Nanobody variants against mouse Tldc2

The target is TLD domain-containing protein 2 (Tldc2) from Mus musculus. The site considered here combines helices and loops, with several arginines beside aromatic and leucine side chains. All structures and binding effects described are computational predictions, not measurements.

Target sequence: MEDTLSGEEGEEEEEEEPAPAPAPQDPVEPQLTEASQVLGASEIKQLSLHLPPRVTGHPWSLVFCTSRDGFSLRRLYRQMEGHSGPVLLLLRDQDGQMFGAFSSSAIRLSKGFYGTGETFLFSFSPQLKVFKWTGHNSFFVKGDLDSLMMGSGSGQFGLWLDGDLYHGGSYPCATFNNEVLARREQFCIKELEAWVLS

Starting nanobody (VHH) sequence: EVQLLESGGGEVQPGGSLRLSCAASGFTFSYRDIHWYRQAPGKQREWVSTIWSGGSTSYAESVKGRFTISRDNAKNTLYLQMSSLRAEDTAVYYCAVDEMDSSDKMQSYWGQGTLVTVKP

The predicted pose of the binder on its target:
């Protein structure tokens, strides 16, 4: 049930990294179709270094944000119609913490978990931490009408979002061996953005 | 068949008030989150407010403290009480709901809109 794109072989560029110099070099910045209300330029640059190579060079297109589209998970699912992913979820909570997830495919309603091991969780505190797939299970993303879950094991979720897109939670989970993504296990969302990177 | 019909728009002076209504049918109203959006001439449609099925509410920053969303589940009617109106509130106002169709696809349904004009 995974939305795996076939036929992309041979279209990815392999880049030879130049030898690092002691002076900083300007990295290639991702192109966003509009400004993020969650991450600034520094955070975007840091996060982009951890994205899989197949999204390098693709612009980030904002398809949903709570301040524009409303605080509703069902609205998020509606706005994702017609997109296949991959997706970057960016959150800022009421405490000002920034965190989120990269999903290998679009956020959608599903009967069970879907996605691939390219999926990861991340947080800034203030240093970026990326929590990649551990290989212990395949519980990447599950979309219910009234909740969205990413990462699972032993009855807890790495990232859990309520249908109101205001309440959420984060616990360590077997899928990503993540830390709690926010300051506390339960958080209230100030802004959520969904970006398609295709 | 989902139907939404807005009413209550009109002309008002700055600082004035209006109450919008949205009559709904064709779905189980009390089980759905229902929204107000607006669209000013030449601009994209923007979110204004949401009331969830459980009665909790949320508002765009630009309208907080001035607009109040409410619902009457017995009458299948959504309301938007607007006060302290400003010229920038001039727009066509729409109610909207997302509902799964018979093919398990999430669809958006919109009313025809009601025009609110705040004289400069």
């Amino acid at each position: 049930m995974e939305d795996t794109l076939s036929g992309e072989e041979g279209e990815e560029e392999e880049e030879e990294e130049p030898a690092p110099a002691p002076a900083p070099q300007d990295p290639v910045e991702p192109q966003l179709t509009e400004a993020s209300q969650v991450l600034g330029a520094s955070e975007i640059k840091q996060l982009s270094l951890h994205l899989p190579p197949r999204v390098t060079g693709h612009p980030w297109s904002l398809v949903f944000c709570t301040s524009r589209d409303g605080f509703s998970l069902r609205r998020l699912y509606r706005q994702m119609e017609g997109h296949s992913g991959p997706v970057l979820l960016l959150l800022r909570d009421q405490d000002g913490q920034m965190f989120g997830a990269f999903s290998s495919s679009a956020i959608r309603l599903s009967k069970g978990f879907y996605g691939t091991g390219e999926t990861f969780l991340f947080s800034f505190s203030p240093q970026l931490k990326v929590f990649k797939w551990t290989g212990h299970n395949s519980f990447f993303v599950k979309g219910d009408l009234d909740s969205l879950m990413m990462g699972s094991g032993s009855g807890q979720f790495g990232l859990w979002l309520d249908g109101d897109l205001y309440h959420g939670g984060s616990y360590p989970c077997a899928t990503f061996n993540n830390e709690v993504l926010a300051r506390r296990e339960q958080f209230c969302i100030k802004e959520l953005e969904a970006w398609v990177l295709s | 068949e989902v139907q939404l019909l807005e009413s209550g728009g009109g002309e008002v002076q700055p600082g004035g008030s209006l109450r919008l209504s949205c009559a709904a049918s064709g779905f189980t109203f009390s089980y759905r989150d229902i929204h107000w959006y607006r669209q000013a001439p030449g601009k994209q449609r923007e979110w204004v407010s949401t009331i969830w099925s459980g009665g909790s509410t949320s508002y765009a920053e630009s309208v907080k403290g001035r607009f109040t969303i409410s619902r009457d589940n017995a009458k299948n009617t959504l309301y938007l009480q607007m006060s302290s109106l400003r010229a920038e509130d001039t727009a066509v106002y729409y109610c909207a709901v997302d509902e799964m169709d018979s093919s398990d696809k999430m669809q958006s349904y919109w009313g025809q809109g009601t025009l609110v004009t705040v004289k400069p």

Residues are numbered sequentially along each chain, without an antibody numbering scheme. At the start, the binder's framework Trp47 lies against target Ser67 and Asp69 to Phe71, while binder Tyr37, Asp98 and Ser108 converge on target Arg75. Each candidate is made from, and compared with, the incumbent, the best design so far.

1. Trp52Glu replaces a CDR2 tryptophan that rests against target Phe71 and Asp164 and hydrogen-bonds to the Phe71 backbone. According to the prediction, the swap makes the binder worse at holding the target, and Trp52 stays. No reliable binding geometry emerges. Glutamate probably suffers both from lacking a ring and from bringing negative charge toward Asp164.

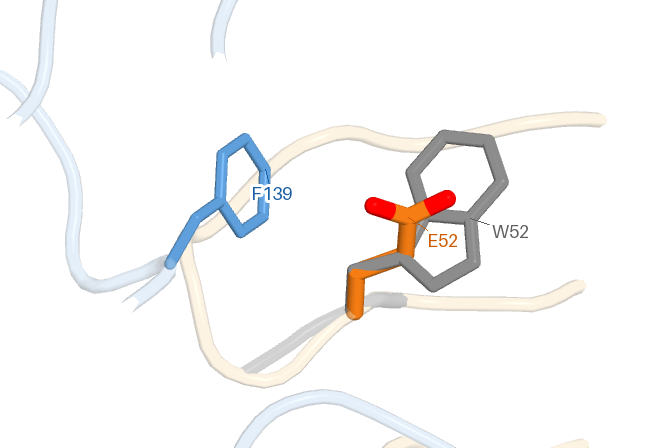
Trp52Glu near target Phe139, with the old binder overlaid on the new pose; close-ups show the old side chain in gray, the new in orange and target residues in blue. Only one of the repeated predictions is pictured each time, with dashes for its possible hydrogen bonds; the text counts only contacts that most of the models share.

2. Ser108Glu changes a CDR3 serine that hydrogen-bonds to target Arg75. Following the swap, the complex is predicted to be less stable, and the incumbent stands. The binder's placement is uncertain. Although an acid could pair with arginine, glutamate may be too long to do so from this position.

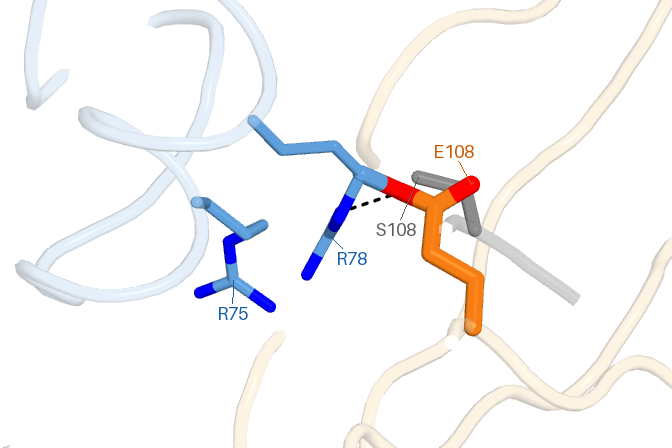
Ser108Glu with target Arg75 and Arg78.

3. Asp33Glu and Met106Ile come together. In CDR1, Asp33 only grazes target Ser72; in CDR3, Met106 lies against target Arg74 and Arg78. With both swaps, the binder is expected to bind better, and this candidate becomes the incumbent. Glu33 hydrogen-bonds to Ser72 and forms a salt bridge with Arg74, while Ile106 meets target Arg74, Tyr77 and Leu109. Binder Met100 loses its contact with Leu109. The longer acid's reach and the branched hydrocarbon's fit may both help, but their contributions cannot be separated.

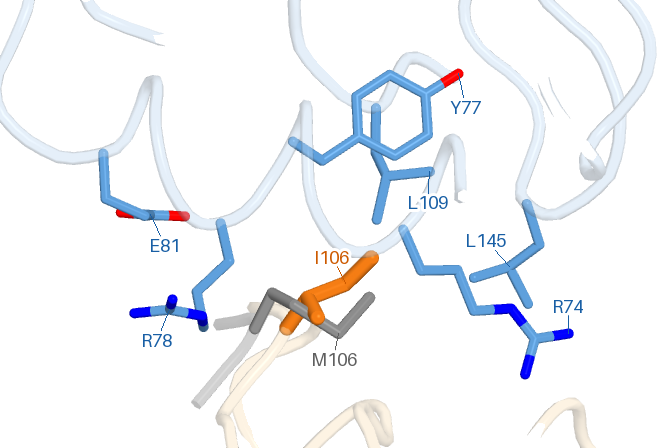
Met106Ile among target Arg74, Tyr77, Arg78 and Leu109.

4. Glu33Asp shortens the acid bonded to target Ser72 and Arg74, and Ile106Arg replaces the side chain against target Arg74, Tyr77 and Leu109. The pair leaves a weaker predicted binder, so Glu33 and Ile106 remain. The complex cannot be modelled with confidence. Reduced reach at 33, a positive charge at 106 among target arginines, or both could be responsible.

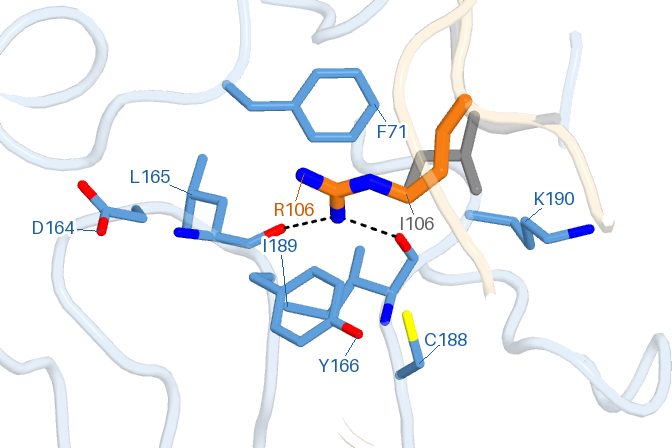
Ile106Arg with target Phe71, Asp164, Tyr166 and Lys190, the old binder overlaid on the new pose.

5. Ser108Ala removes the hydroxyl from the serine bonded to target Arg75. The computed verdict is a large loss, and Ser108 is kept. No dependable pose is found. Since alanine adds no bulk, the missing hydrogen bond is the likeliest cause.

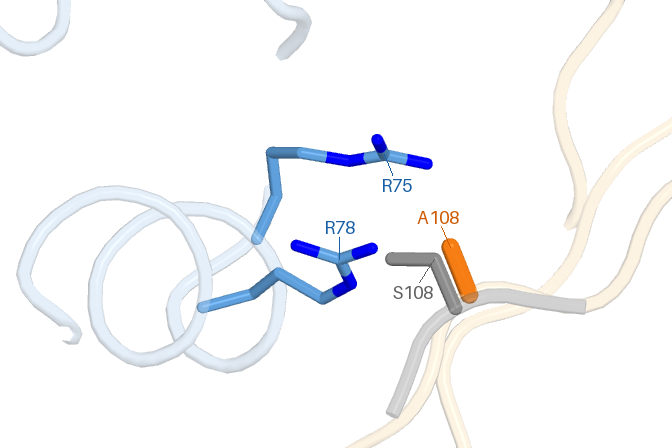
Ser108Ala with target Arg75 and Arg78.

6. Asp98Asn neutralizes a CDR3 aspartate that touches target Arg74 and Arg75 and forms a salt bridge with the latter. The prediction has this candidate holding the target less well, and it is set aside. The binder adopts a different pose, in which Asn98 hydrogen-bonds to target Thr56 and the backbones of Ser48 and Leu51, and touches Leu49 and Pro53. Asparagine is close to aspartate in size, which suggests that the charge helps anchor the original pose.

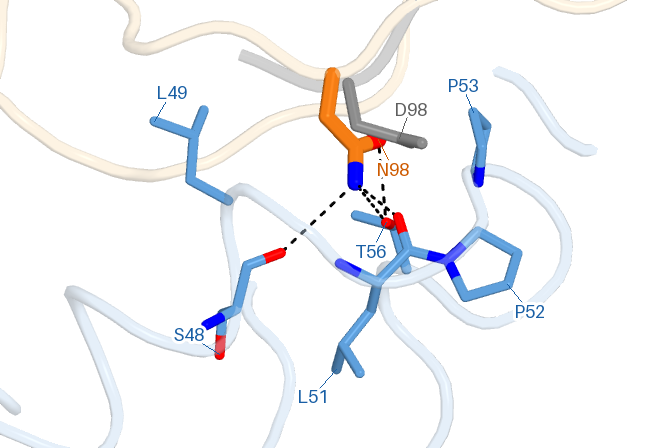
Asp98Asn with target Ser48, Leu49, Leu51, Pro53 and Thr56, the old binder overlaid on the new pose.

7. Ile106Val trims a carbon from the side chain that meets target Arg74, Tyr77 and Leu109. After the swap, the modelled complex is far less stable, and Ile106 stays. The pose is too uncertain to assign contacts. Valine may be too short to fill this patch, although the contacts do not explain so large a loss.

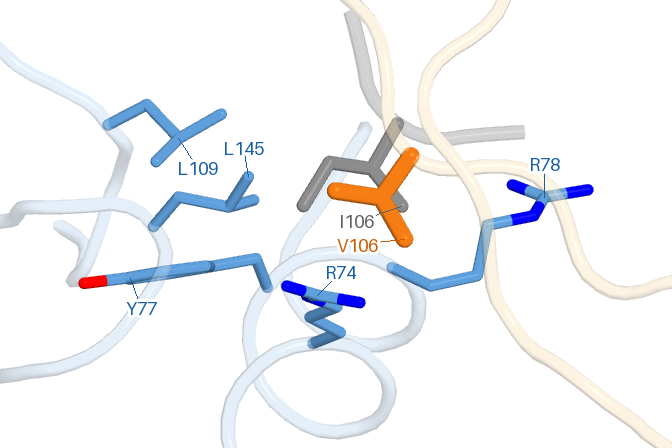
Ile106Val among target Arg74, Tyr77, Arg78, Leu109 and Leu145.

8. Asp98Ser puts a small neutral residue in place of the acid that touches target Arg74 and pairs with Arg75. With this swap, the binder is predicted to bind far worse, so Asp98 is retained. No convincing arrangement results. Like the amide before it, a hydroxyl appears unable to stand in for the negative charge.

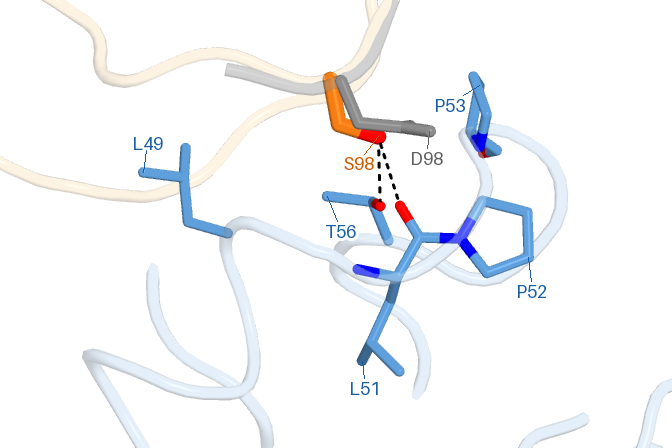
Asp98Ser with target Leu49, Leu51, Pro52, Pro53 and Thr56, the old binder overlaid on the new pose.

9. Arg32Tyr replaces a CDR1 arginine that lies against the like-charged target Arg74. The swap yields a stronger predicted binder, which becomes the incumbent. Tyr32 only brushes Arg74, and binder Trp52 no longer rests on target Phe71. With so little contact from the tyrosine, the gain probably reflects relief of charge repulsion.

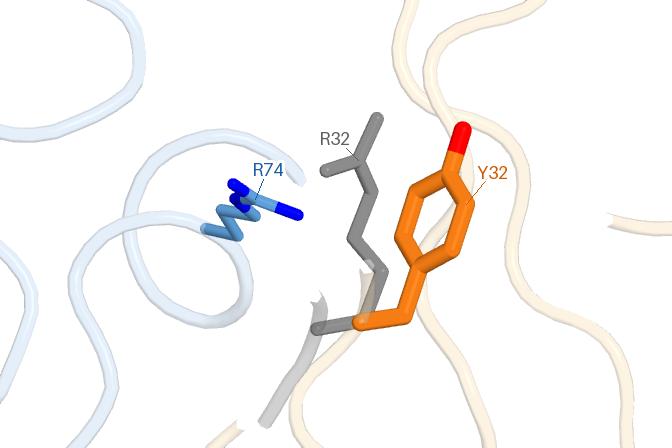
Arg32Tyr beside target Arg74.

10. Asp98Tyr and Ser108Tyr are combined. Asp98 forms the salt bridge with target Arg75, while Ser108 now hydrogen-bonds to target Arg75 and Arg78 and sits against the latter. The predicted verdict is a large loss, and neither swap is kept. The binder has no well-defined placement. Two bulky rings may crowd the arginines, and the salt bridge can no longer form, but the loss cannot be apportioned between the swaps.

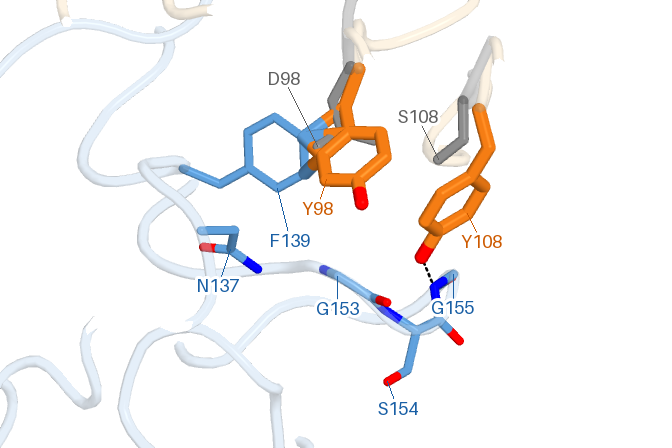
Asp98Tyr and Ser108Tyr with target Asn137, Phe139 and Ser154, the old binder overlaid on the new pose.

11. Ser108Asn substitutes an amide for the hydroxyl of the serine bonded to target Arg75 and Arg78. According to the prediction, the binder becomes far worse at holding the target, and the incumbent stands. Its new contacts cannot be assigned reliably. Taken with the other swaps here, this suggests that the position needs both small size and a hydrogen-bonding group.

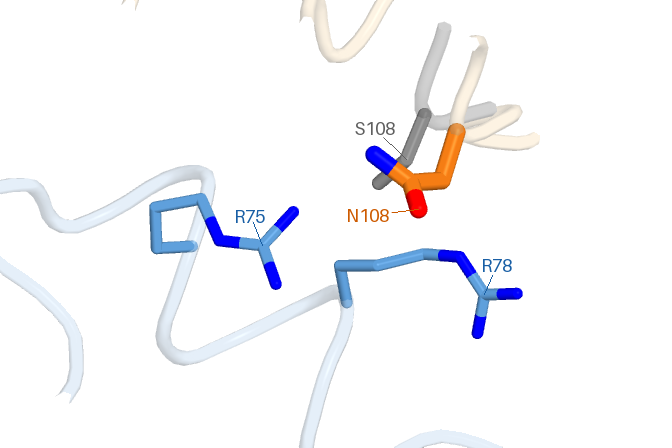
Ser108Asn with target Arg75 and Arg78.

12. Trp52Tyr and Ser58Asn in CDR2 accompany Asp104Gly in CDR3. Trp52 rests against target Asp164, whereas Ser58 and Asp104 make no consistent contact. Following these swaps, the computed complex is far more stable, and all three pass into the new incumbent. Tyr52 keeps the Asp164 contact and hydrogen-bonds to the backbone of target Phe71. Asn58 lightly touches target Phe71 and Tyr166, Gly104 grazes target Leu109, and binder Glu33 loses its salt bridge with target Arg74. The tyrosine's hydrogen bond or the loop freedom allowed by glycine may contribute, but no swap is tested alone.

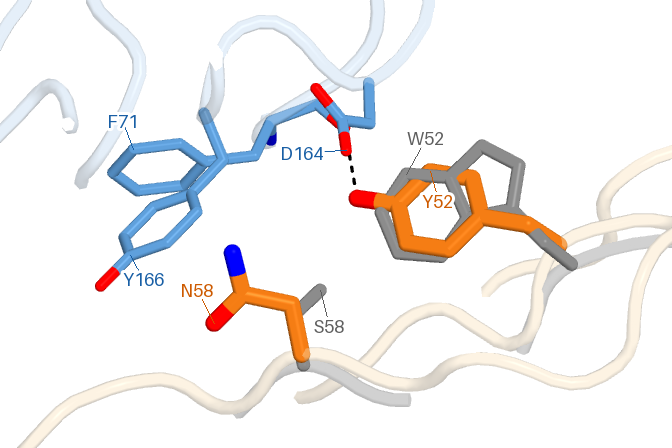
Trp52Tyr and Ser58Asn with target Phe71, Asp164 and Tyr166.

13. Ile106Arg, this time alone, replaces the isoleucine now nestled against target Tyr77, Arg78 and Leu109. The swap is expected to leave a far weaker binder, and Ile106 is retained. No trustworthy pose results. A long, positive side chain probably fits the hydrophobic patch poorly and is repelled by Arg78.

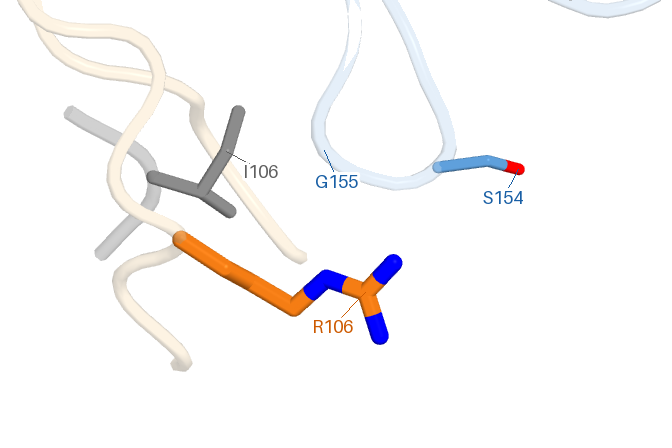
Ile106Arg with target Ser154 and Gly155, the old binder overlaid on the new pose.

14. Lys105Asn changes a CDR3 lysine in marginal contact with target Glu81. The predicted verdict is roughly neutral, so the incumbent keeps Lys105. Asn105 has no persistent partner, but contacts shift elsewhere. Binder Asn58 settles against target Phe71, and Ile106 trades packing against target Arg78 for a backbone hydrogen bond to it and contact with target Leu145. Binder Tyr37 and Gln44 lose their packing against target Asp69 and Arg68, respectively. These changes may offset one another.

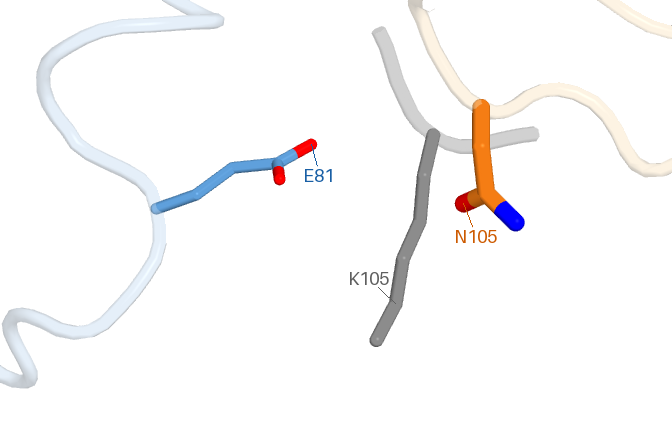
Lys105Asn near target Glu81.

The best design carries Arg32Tyr, Asp33Glu, Trp52Tyr, Ser58Asn, Asp104Gly and Met106Ile, and ranks far above the start in predicted binding.

Final sequence: EVQLLESGGGEVQPGGSLRLSCAASGFTFSYYEIHWYRQAPGKQREWVSTIYSGGSTNYAESVKGRFTISRDNAKNTLYLQMSSLRAEDTAVYYCAVDEMDSSGKIQSYWGQGTLVTVKP

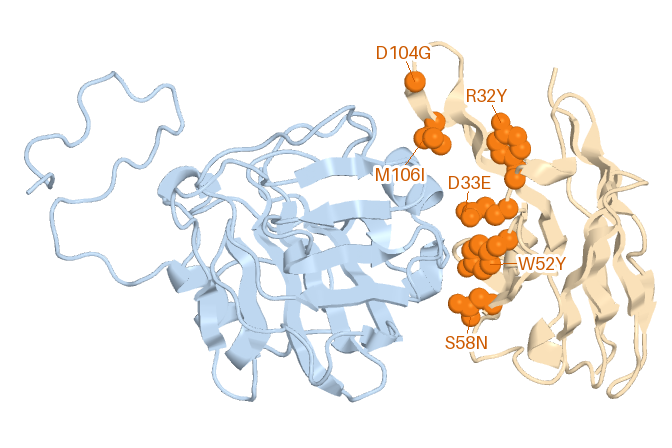
The whole final complex, with the target in pale blue, the binder in pale orange and side chains that differ from the start as orange spheres.

The predictions favor a binder whose CDR3 meets target Arg75 with an acid at 98 and a small hydroxyl at 108, and fills the patch at target Tyr77 and Leu109 with isoleucine at 106. They also favor an aromatic residue at 52, beside target Phe71 and Asp164, and neutral tyrosine over arginine at 32. Binder Glu33, Asn58 and Gly104, and the choice of tyrosine at 52, have support only in combinations. Framework Tyr37, Gln44, Trp47 and Trp110 complete the interface along target Arg68 to Arg75, although no candidate varies them. The predictions disfavor positive charge facing the target's arginines, glutamate at 52, loss of charge at 98, shortening at 106, and either added bulk or loss of the hydroxyl at 108.